The target is the TnpV protein from Eubacteriales.

Target sequence: MEKYDENENLKKEYYDESNGLWYKLKGDYYYPMIAVPKQEKISLGKYGRARLNYIKQHKKYLYTELMMTGTLNQHLAEIDKTANQIVNEIVCEMARKENVPIHYDGKMNQLEWVGLMNNYKNCAKEIIYSESIYY

Starting antibody Fv, numbered sequentially along each chain: VH: QVQLQQSGSELVRPGASVKLSCKASGYNFTKGLMHWVKQRPGQGLEWIGTIIPIAGVTYYDEKFKNKATLTVDTSSSTAFMQLSSLTSEDSAVYFCTRLLKDDETGGPYFYWGQGTLVTVSA VL: QAVVTQESALTTSPGETVTLTCRSSTGAITYAHLVNWVQEKPDHFFTGLIGDTNIRAPGVPARFSGSLIGHKAALTITGAQTEDESVYFCALIEQPTVVFGGGTKLTVL

Folding the sequences together gives this model.
């Protein structure tokens, strides 16, 4: 979609078909009109939210680059996907080593099972935050 | 101070196996990641794989997943790499390395072991 | 998987400014790659120089700087010295993986 009208004046907004994003004119530059969808706030989205907060506060060049290139949501989604995958693998392996089923099967006390699984998740989360999210 | 102390050089025959070690100090070994890297002369650096010590979860480059086995002993803060079915192509220097943030300057930066030379000869 | 390419060799002179580059086969190198530069000194002695694209590791001389230029990562040595003769590797970080470049042999004559 062209950035100019028939009189070759800059449009306030335009659509880039190559990346599927709308852009808005702010000053002399076009910026992508990207929103982080609230509907993606499922448990799988928490690492992405933590990443967003971290880069906004501590990695301003990265945040600005992702905003200007229209790749912020893609970055956060990939972080969330990778973090969830690694957390799950750690939890499964910790449970296997202790002969704890990864799905409750009724053979142990249910509160004990939940406590063990939550502990494994907390250990895995600590690693992912320090080794991925807070980079 | 972060240190990665690797085991001494190895001279081994084709078809054998060797187990290299990397002892870590100066950070919380259990809560980190450890990378292993191969260097042959003129070949640059090749990432072999990564281990997460808390659970022993491993990730390998495709070229190495039938060659290298990464393990840890968390009680001794030591990472291990076993290389199997050795050939002359496995003659190289092998490094353990880790990315860590420095509290003062940020990062992350690579911290390197001193390397272990493996020589495979008939 | 990405292939990371560097100049195989560069030659400079004491006092000159030299720039080493690093590019990725999969597209532009960005701040999300957390680019690291690593120096290999004789006898396979590796030390980190630059982390997170442009942050010098502790103890690294100020003549070393990192940047993104166009779609590449760059290591610039402003006022090269004879002891800077080394092999320099770039690395792109995508935890749990790392992709290294092939290394640039810098000669200072």
């Amino acid at each position: 979609m062209e950035k100019y009208d028939e009189n070759e004046n800059l449009k306030k907004e335009y659509y880039d078909e190559s990346n599927g994003l709308w852009y808005k004119l702010k000053g002399d530059y076009y910026y992508p009109m990207i929103a982080v969808p609230k509907q993606e706030k499922i448990s799988l989205g928490k690492y992405g939210r933590a990443r967003l907060n971290y880069i906004k506060q501590h990695k301003k060049y990265l945040y600005t680059e992702l905003m200007m290139t229209g790749t912020l949501n893609q970055h956060l989604a990939e972080i969330d996907k990778t973090a969830n995958q690694i957390v799950n693998e750690i939890v499964c392996e910790m449970a296997r080593k202790e002969n704890v089923p990864i799905h409750y099967d009724g053979k142990m006390n249910q509160l004990e099972w939940v406590g063990l699984m939550n502990n494994y998740k907390n250990c895995a989360k600590e690693i992912i935050y320090s080794e991925s999210i807070y980079y | 101070q972060v240190q990665l102390q690797q085991s001494g050089s190895e001279l081994v025959r084709p078809g054998a196996s060797v187990k290299l070690s990397c002892k870590a100090s100066g950070y919380n070994f259990t809560k980190g990641l450890m990378h292993w890297v191969k260097q042959r002369p003129g070949q640059g650096l090749e990432w072999i794989g990564t281990i997460i010590p808390i659970a022993g979860v491993t990730y390998y480059d495709e070229k190495f997943k039938n060659k290298a086995t990464l393990t840890v002993d968390t009680s001794s803060s030591t990472a291990f790499m076993q290389l199997s079915s050795l050939t002359s192509e496995d003659s190289a220097v092998y490094f353990c390395t880790r990315l860590l943030k420095d509290d003062e300057t940020g990062g992350p930066y690579f911290y390197w072991g001193q390397g272990t030379l493996v020589t495979v000869s008939a | 998987q990405a292939v990371v390419t560097q100049e195989s060799a560069l030659t400079t002179s004491p006092g000159e400014t030299v720039t080493l580059t690093c590019r990725s086969s999969t597209g532009a190198i960005t701040y999300a790659h957390l680019v690291n530069w690593v120096q290999e000194k004789p006898d396979h002695f590796f030390t980190g120089l630059i982390g997170d694209t442009n942050i010098r590791a502790p103890g690294v001389p100020a003549r070393f700087s990192g940047s993104l230029i166009g779609h590449k990562a760059a290591l610039t040595i402003t006022g090269a010295q004879t002891e800077d003769e080394s092999v320099y590797f770039c690395a792109l970080i995508e935890q749990p993986t790392v992709v290294f470049g092939g290394g640039t042999k810098l000669t200072v004559l």

Every structure and binding outcome described here was computed rather than measured.

## Variant 1: VH K101V

In CDR-H3, VH K101 hydrogen-bonded to target Y54 and the Y134 backbone and lay against target Y135. With valine there, predicted affinity decreased sharply. No reliable binding pose emerged, probably because valine's short side chain cannot supply those hydrogen bonds.

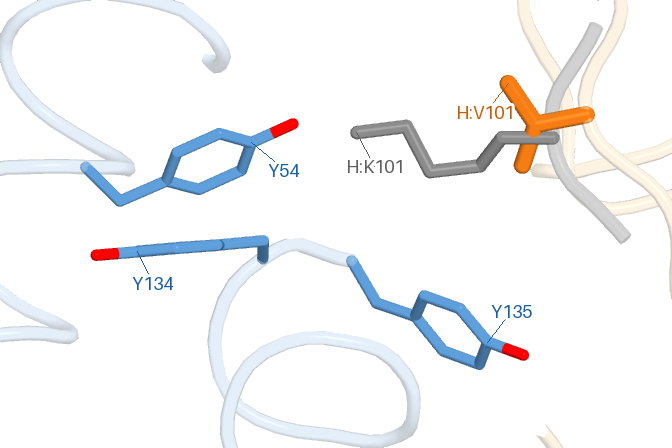
VH K101V overlaid on the parent pose, with the old side chain gray, the new one orange, and target Y54, Y134 and Y135 blue. Throughout, dashed lines are the polar contacts of just the one model drawn; the description keeps to bonds found in a majority of the models.

## Variant 2: VL A32S

VL A32 in CDR-L1 only grazed target L62, E65 and H75. The variant scored far below the parent sequence. Serine brushed only target H75, while VL T30 lost its packing against target E65 and VH A55 its packing against target E93. This spot may tolerate added size or polarity poorly.

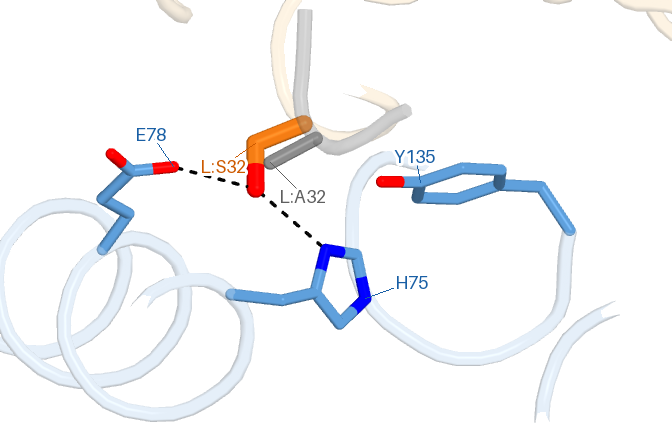
VL A32S near target H75, E78 and Y135, with the parent overlaid on the variant's pose.

## Variant 3: VH D103K + VH E104A + VL E94P

None of these acidic CDR3 residues touched the target consistently. The variant was predicted to bind better and became the parent sequence. The new residues made no lasting contacts either. Removing negative charge may have eased repulsion from the glutamate-rich site, but no single replacement could be credited.

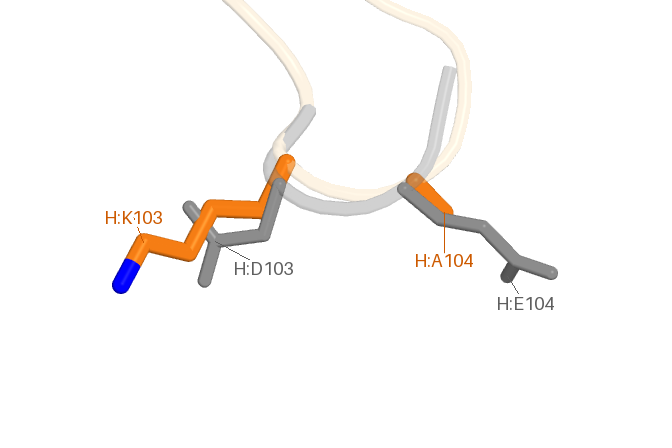
VH D103K + VH E104A, with no target residue close enough to draw.

## Variant 4: VH A55S + VH V57Y + VL D52F

In CDR-H2, VH A55 and V57 together covered target E89, I90 and E93, and the A55 backbone hydrogen-bonded to target K97. VL D52 formed a salt bridge with target K59. The modelled interaction got much weaker, and the Fv could not be placed reliably. Crowding in CDR-H2 or loss of the salt bridge could have been responsible.

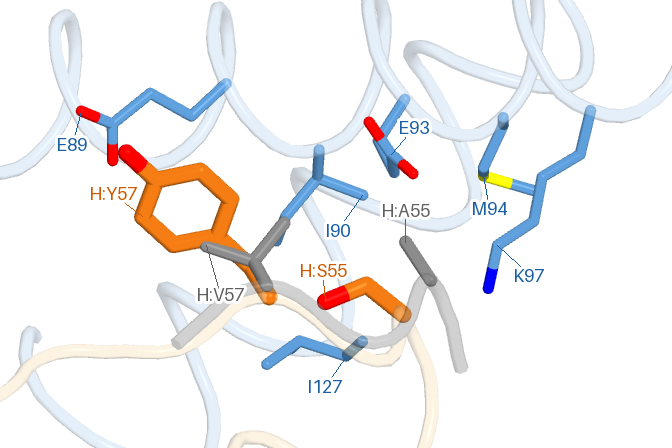
VH A55S + VH V57Y overlaid on the parent pose, near target E89, I90, E93 and K97.

## Variant 5: VL L34G + VL N54S + VL I93V

VL L34 rested against target Y135, while the other two had no consistent partner. Predicted affinity was essentially unchanged, and the parent sequence was kept. Neither glycine nor VH K101 now packed against target Y135, but VH L99 did, which may have compensated.

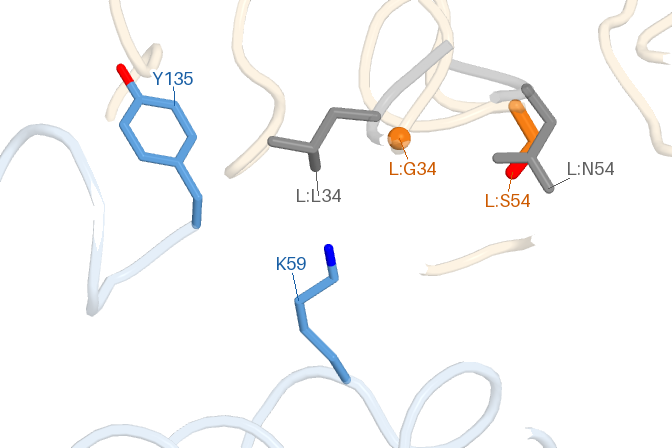
VL L34G + VL N54S, with target K59 and Y135.

## Variant 6: VH K101S

The lysine still engaged target Y54, Y134 and Y135. Serine was computed to be strongly unfavorable. It held no stable contact, and the Fv adopted a different pose. Although serine can hydrogen-bond, it was probably too short to reach the lysine's partners.

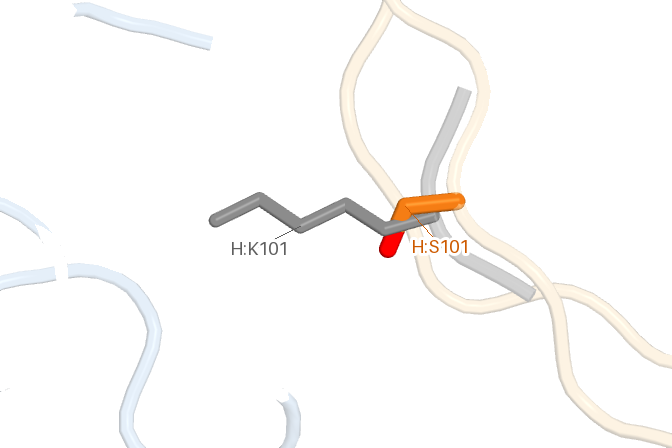
VH K101S, with the parent overlaid on the variant's pose and no target residue within drawing range.

## Variant 7: VL A32Y + VL L34I + VL Q95N

VL A32 lightly touched target L62, E65 and H75, VL L34 met target Y135, and VL Q95 skimmed target T82 and E131. This combination was predicted to bind far worse and gave no dependable pose. Tyrosine may have been too large for VL position 32, consistent with the serine result, though its effect was not isolated.

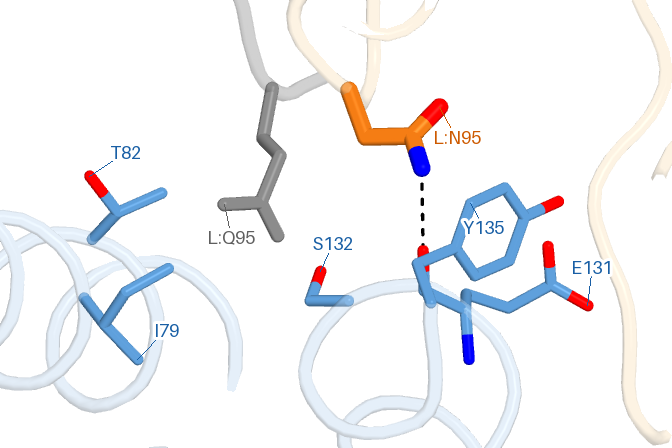
VL Q95N, with target I79, T82, E131, S132 and Y135.

## Variant 8: VL H33N

VL H33 in CDR-L1 had no regular contact with the target. The variant scored about level with the parent sequence and was not carried forward. Asparagine also found no partner, suggesting that this side chain mattered little.

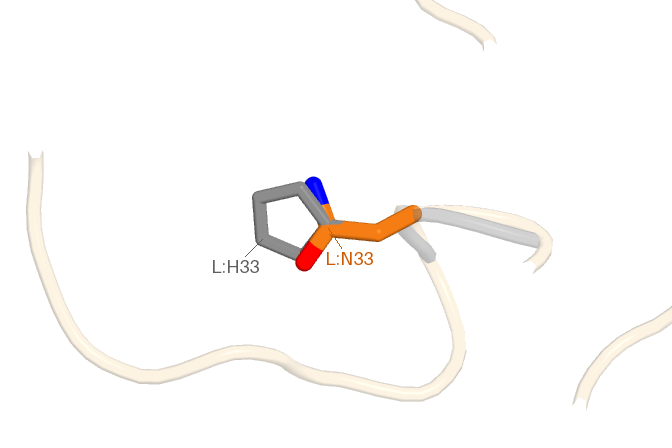
VL H33N, with no target residue near enough to show.

## Variant 9: VH I52G

VH I52 in CDR-H2 sat against target I90 and I127. Predicted affinity decreased steeply with glycine, and no convincing pose remained. Removing the side chain likely left a gap over this hydrophobic patch and may also have loosened the loop.

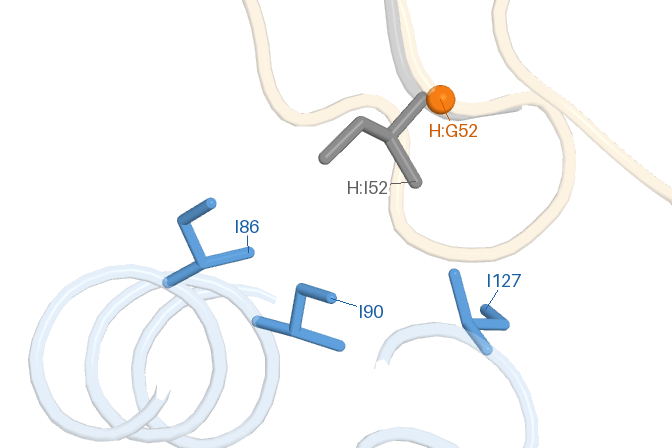
VH I52G overlaid on the parent pose, beside target I86, I90 and I127.

## Variant 10: VH L100Q

VH L100 in CDR-H3 made no persistent target contact. The modelled interaction got stronger, and this variant became the parent sequence. Glutamine made no such contact either, so direct contacts did not explain the gain.

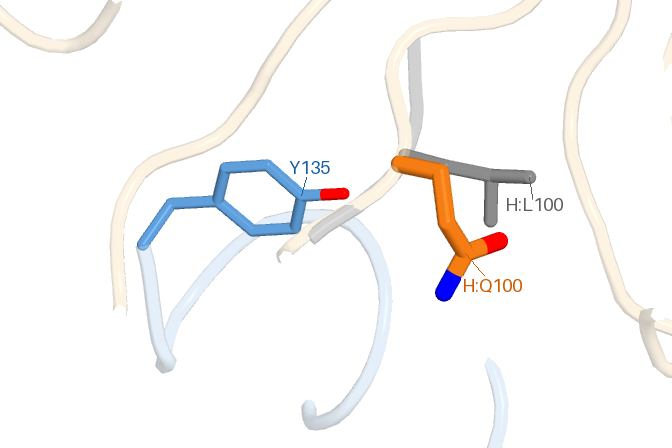
VH L100Q, with target Y135.

## Variant 11: VL Q95F

In the current parent sequence, VL Q95 in CDR-L3 hydrogen-bonded to the backbone of target E131. Predicted affinity increased with phenylalanine, and the replacement was carried forward. The ring nestled against target I86, I128, E131 and S132, and VH K101 gained a backbone hydrogen bond to target Y135. Covering the isoleucines probably outweighed losing glutamine's hydrogen bond.

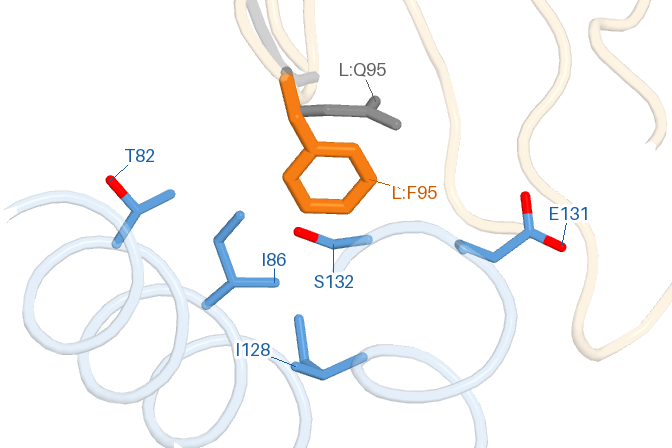
VL Q95F among target T82, I86, I128, E131 and S132.

## Variant 12: VH K101M + VL T30H + VL F95Q

VH K101 held target Y54, Y134 and Y135, VL T30 touched target E65, and VL F95 covered the patch around target I86 and I128. The variant scored far below the parent sequence, and its pose shifted.

Methionine kept the packing against target Y135 but none of the hydrogen bonds. Histidine still met target E65, glutamine engaged only target S132, and VH I54 lost contact with target M94. Losing the lysine and the ring could both have contributed.

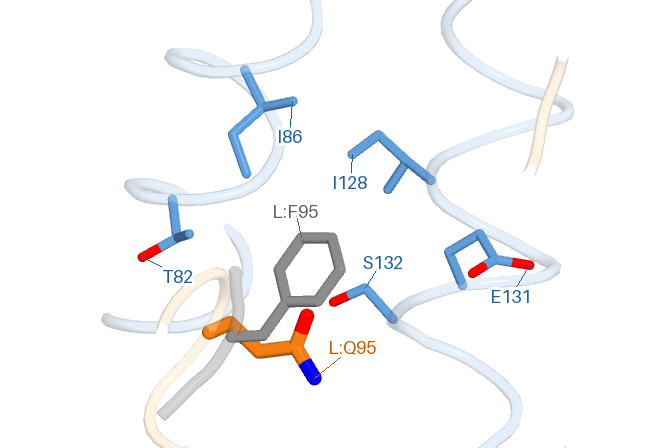
VL F95Q, with target T82, I86, I128, E131 and S132.

## Variant 13: VH Y59F

VH Y59 in CDR-H2 hydrogen-bonded to target E89. The replacement was computed to be roughly neutral and was not kept. Phenylalanine lost that bond but leaned against target I86, apparently an even trade.

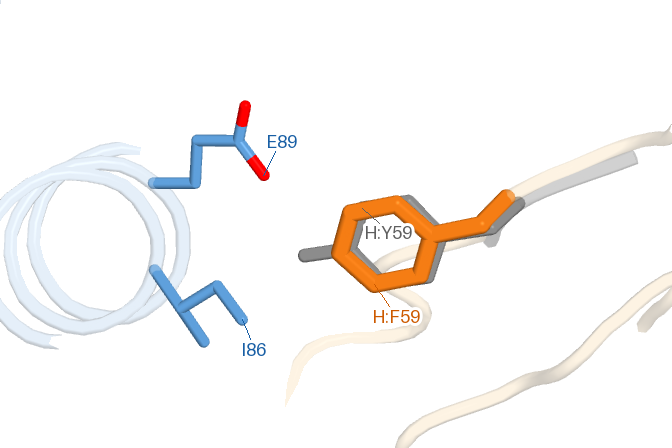
VH Y59F beside target I86 and E89.

## Variant 14: VH K101R

VH K101 hydrogen-bonded to target Y54, Y134 and Y135 and packed against the last. The arginine variant was predicted to bind about equally well, and lysine stayed. Arginine reproduced every contact, suggesting that the position needed a long, positively charged hydrogen-bond donor, which valine, serine and methionine are not.

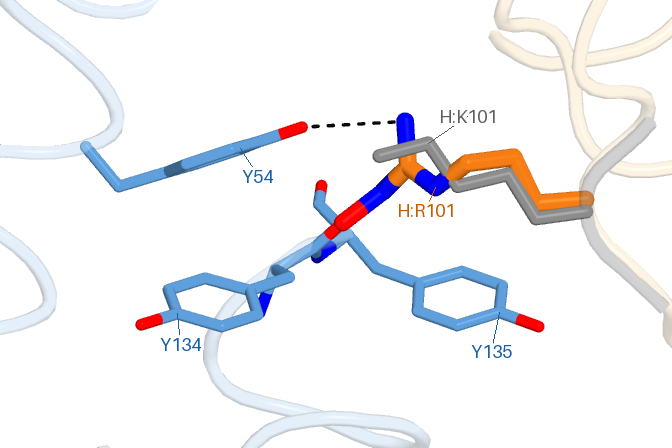
VH K101R, with target Y54, Y134 and Y135.

## Variant 15: VH R98K + VL Y31T + VL F95Q

VH R98 formed a salt bridge with target E131, VL Y31 lay across target Y61, L62 and E65, and VL F95 covered the patch around target I86 and I128. The modelled interaction got far weaker.

Lysine preserved the salt bridge. Threonine hydrogen-bonded to target E65 but lost tyrosine's packing, and glutamine touched only target S132. Backbone hydrogen bonds from VH L33 to target E131 and from VH K101 to target Y135 also disappeared. Losing two aromatic rings was a plausible cause, though the replacements were not separated.

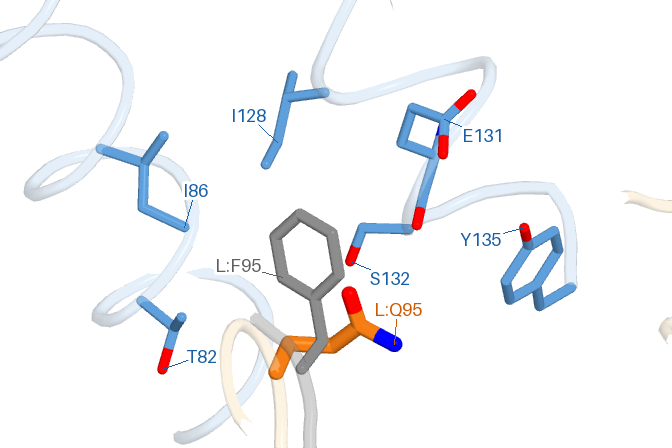
VL F95Q near target I86, I128, E131, S132 and Y135.

## Variant 16: VL N54S

VL N54 in CDR-L2 had no stable target partner. Predicted affinity hardly moved, and the parent sequence was retained. As in variant 5, serine had no partner either, which probably explained the tolerance.

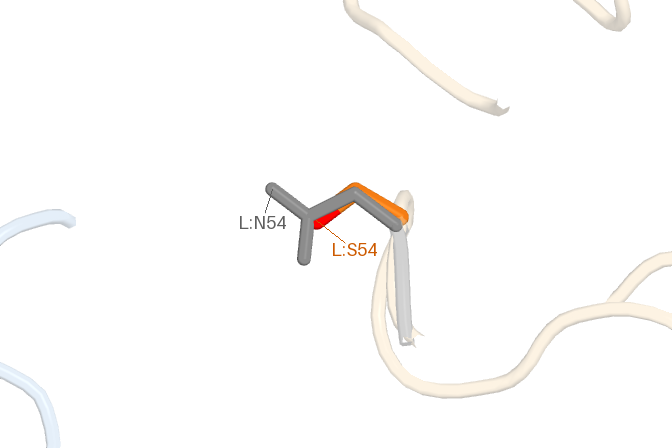
VL N54S, with no target residue close enough to appear.

## The final design

The best design was variant 11, carrying VH L100Q + VH D103K + VH E104A + VL E94P + VL Q95F. It was predicted to bind far better than the starting Fv, with a confidently modelled interface.

Final sequence: VH: QVQLQQSGSELVRPGASVKLSCKASGYNFTKGLMHWVKQRPGQGLEWIGTIIPIAGVTYYDEKFKNKATLTVDTSSSTAFMQLSSLTSEDSAVYFCTRLQKDKATGGPYFYWGQGTLVTVSA VL: QAVVTQESALTTSPGETVTLTCRSSTGAITYAHLVNWVQEKPDHFFTGLIGDTNIRAPGVPARFSGSLIGHKAALTITGAQTEDESVYFCALIPFPTVVFGGGTKLTVL

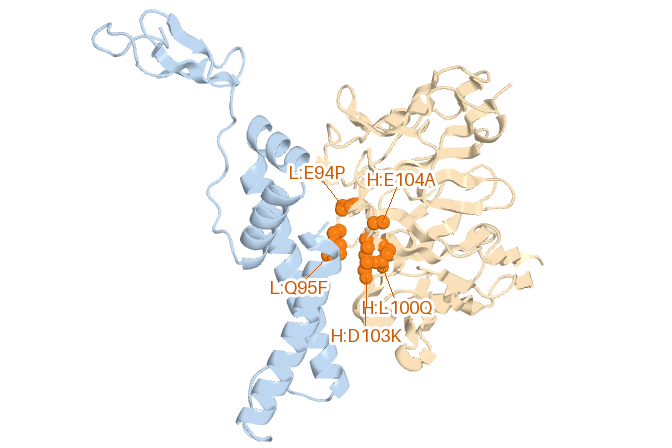
The final complex, with the target pale blue, the Fv pale orange and side chains that differ from the start as orange spheres.

The predictions favored a long, positive hydrogen-bond donor, lysine or arginine, at VH 101, facing target Y54, Y134 and Y135. They also favored hydrophobic cover for the target's helical isoleucines, with VH I52 on target I90 and I127 and VL F95 on target I86 and I128. Away from direct contacts, they preferred glutamine at VH 100 and the less acidic CDR3 combination.

The best model also kept VL Y31 against target Y61, L62 and E65, compact residues at VH 55 and 57, and salt bridges from VH R98 to target E131 and VL D52 to target K59. These were only changed in groups, so their individual importance remained uncertain.

VH Y59F, VL H33N and VL N54S made little computed difference. The predictions argued most clearly against shortening VH 101, removing the side chain at VH 52, or enlarging VL A32, even to serine.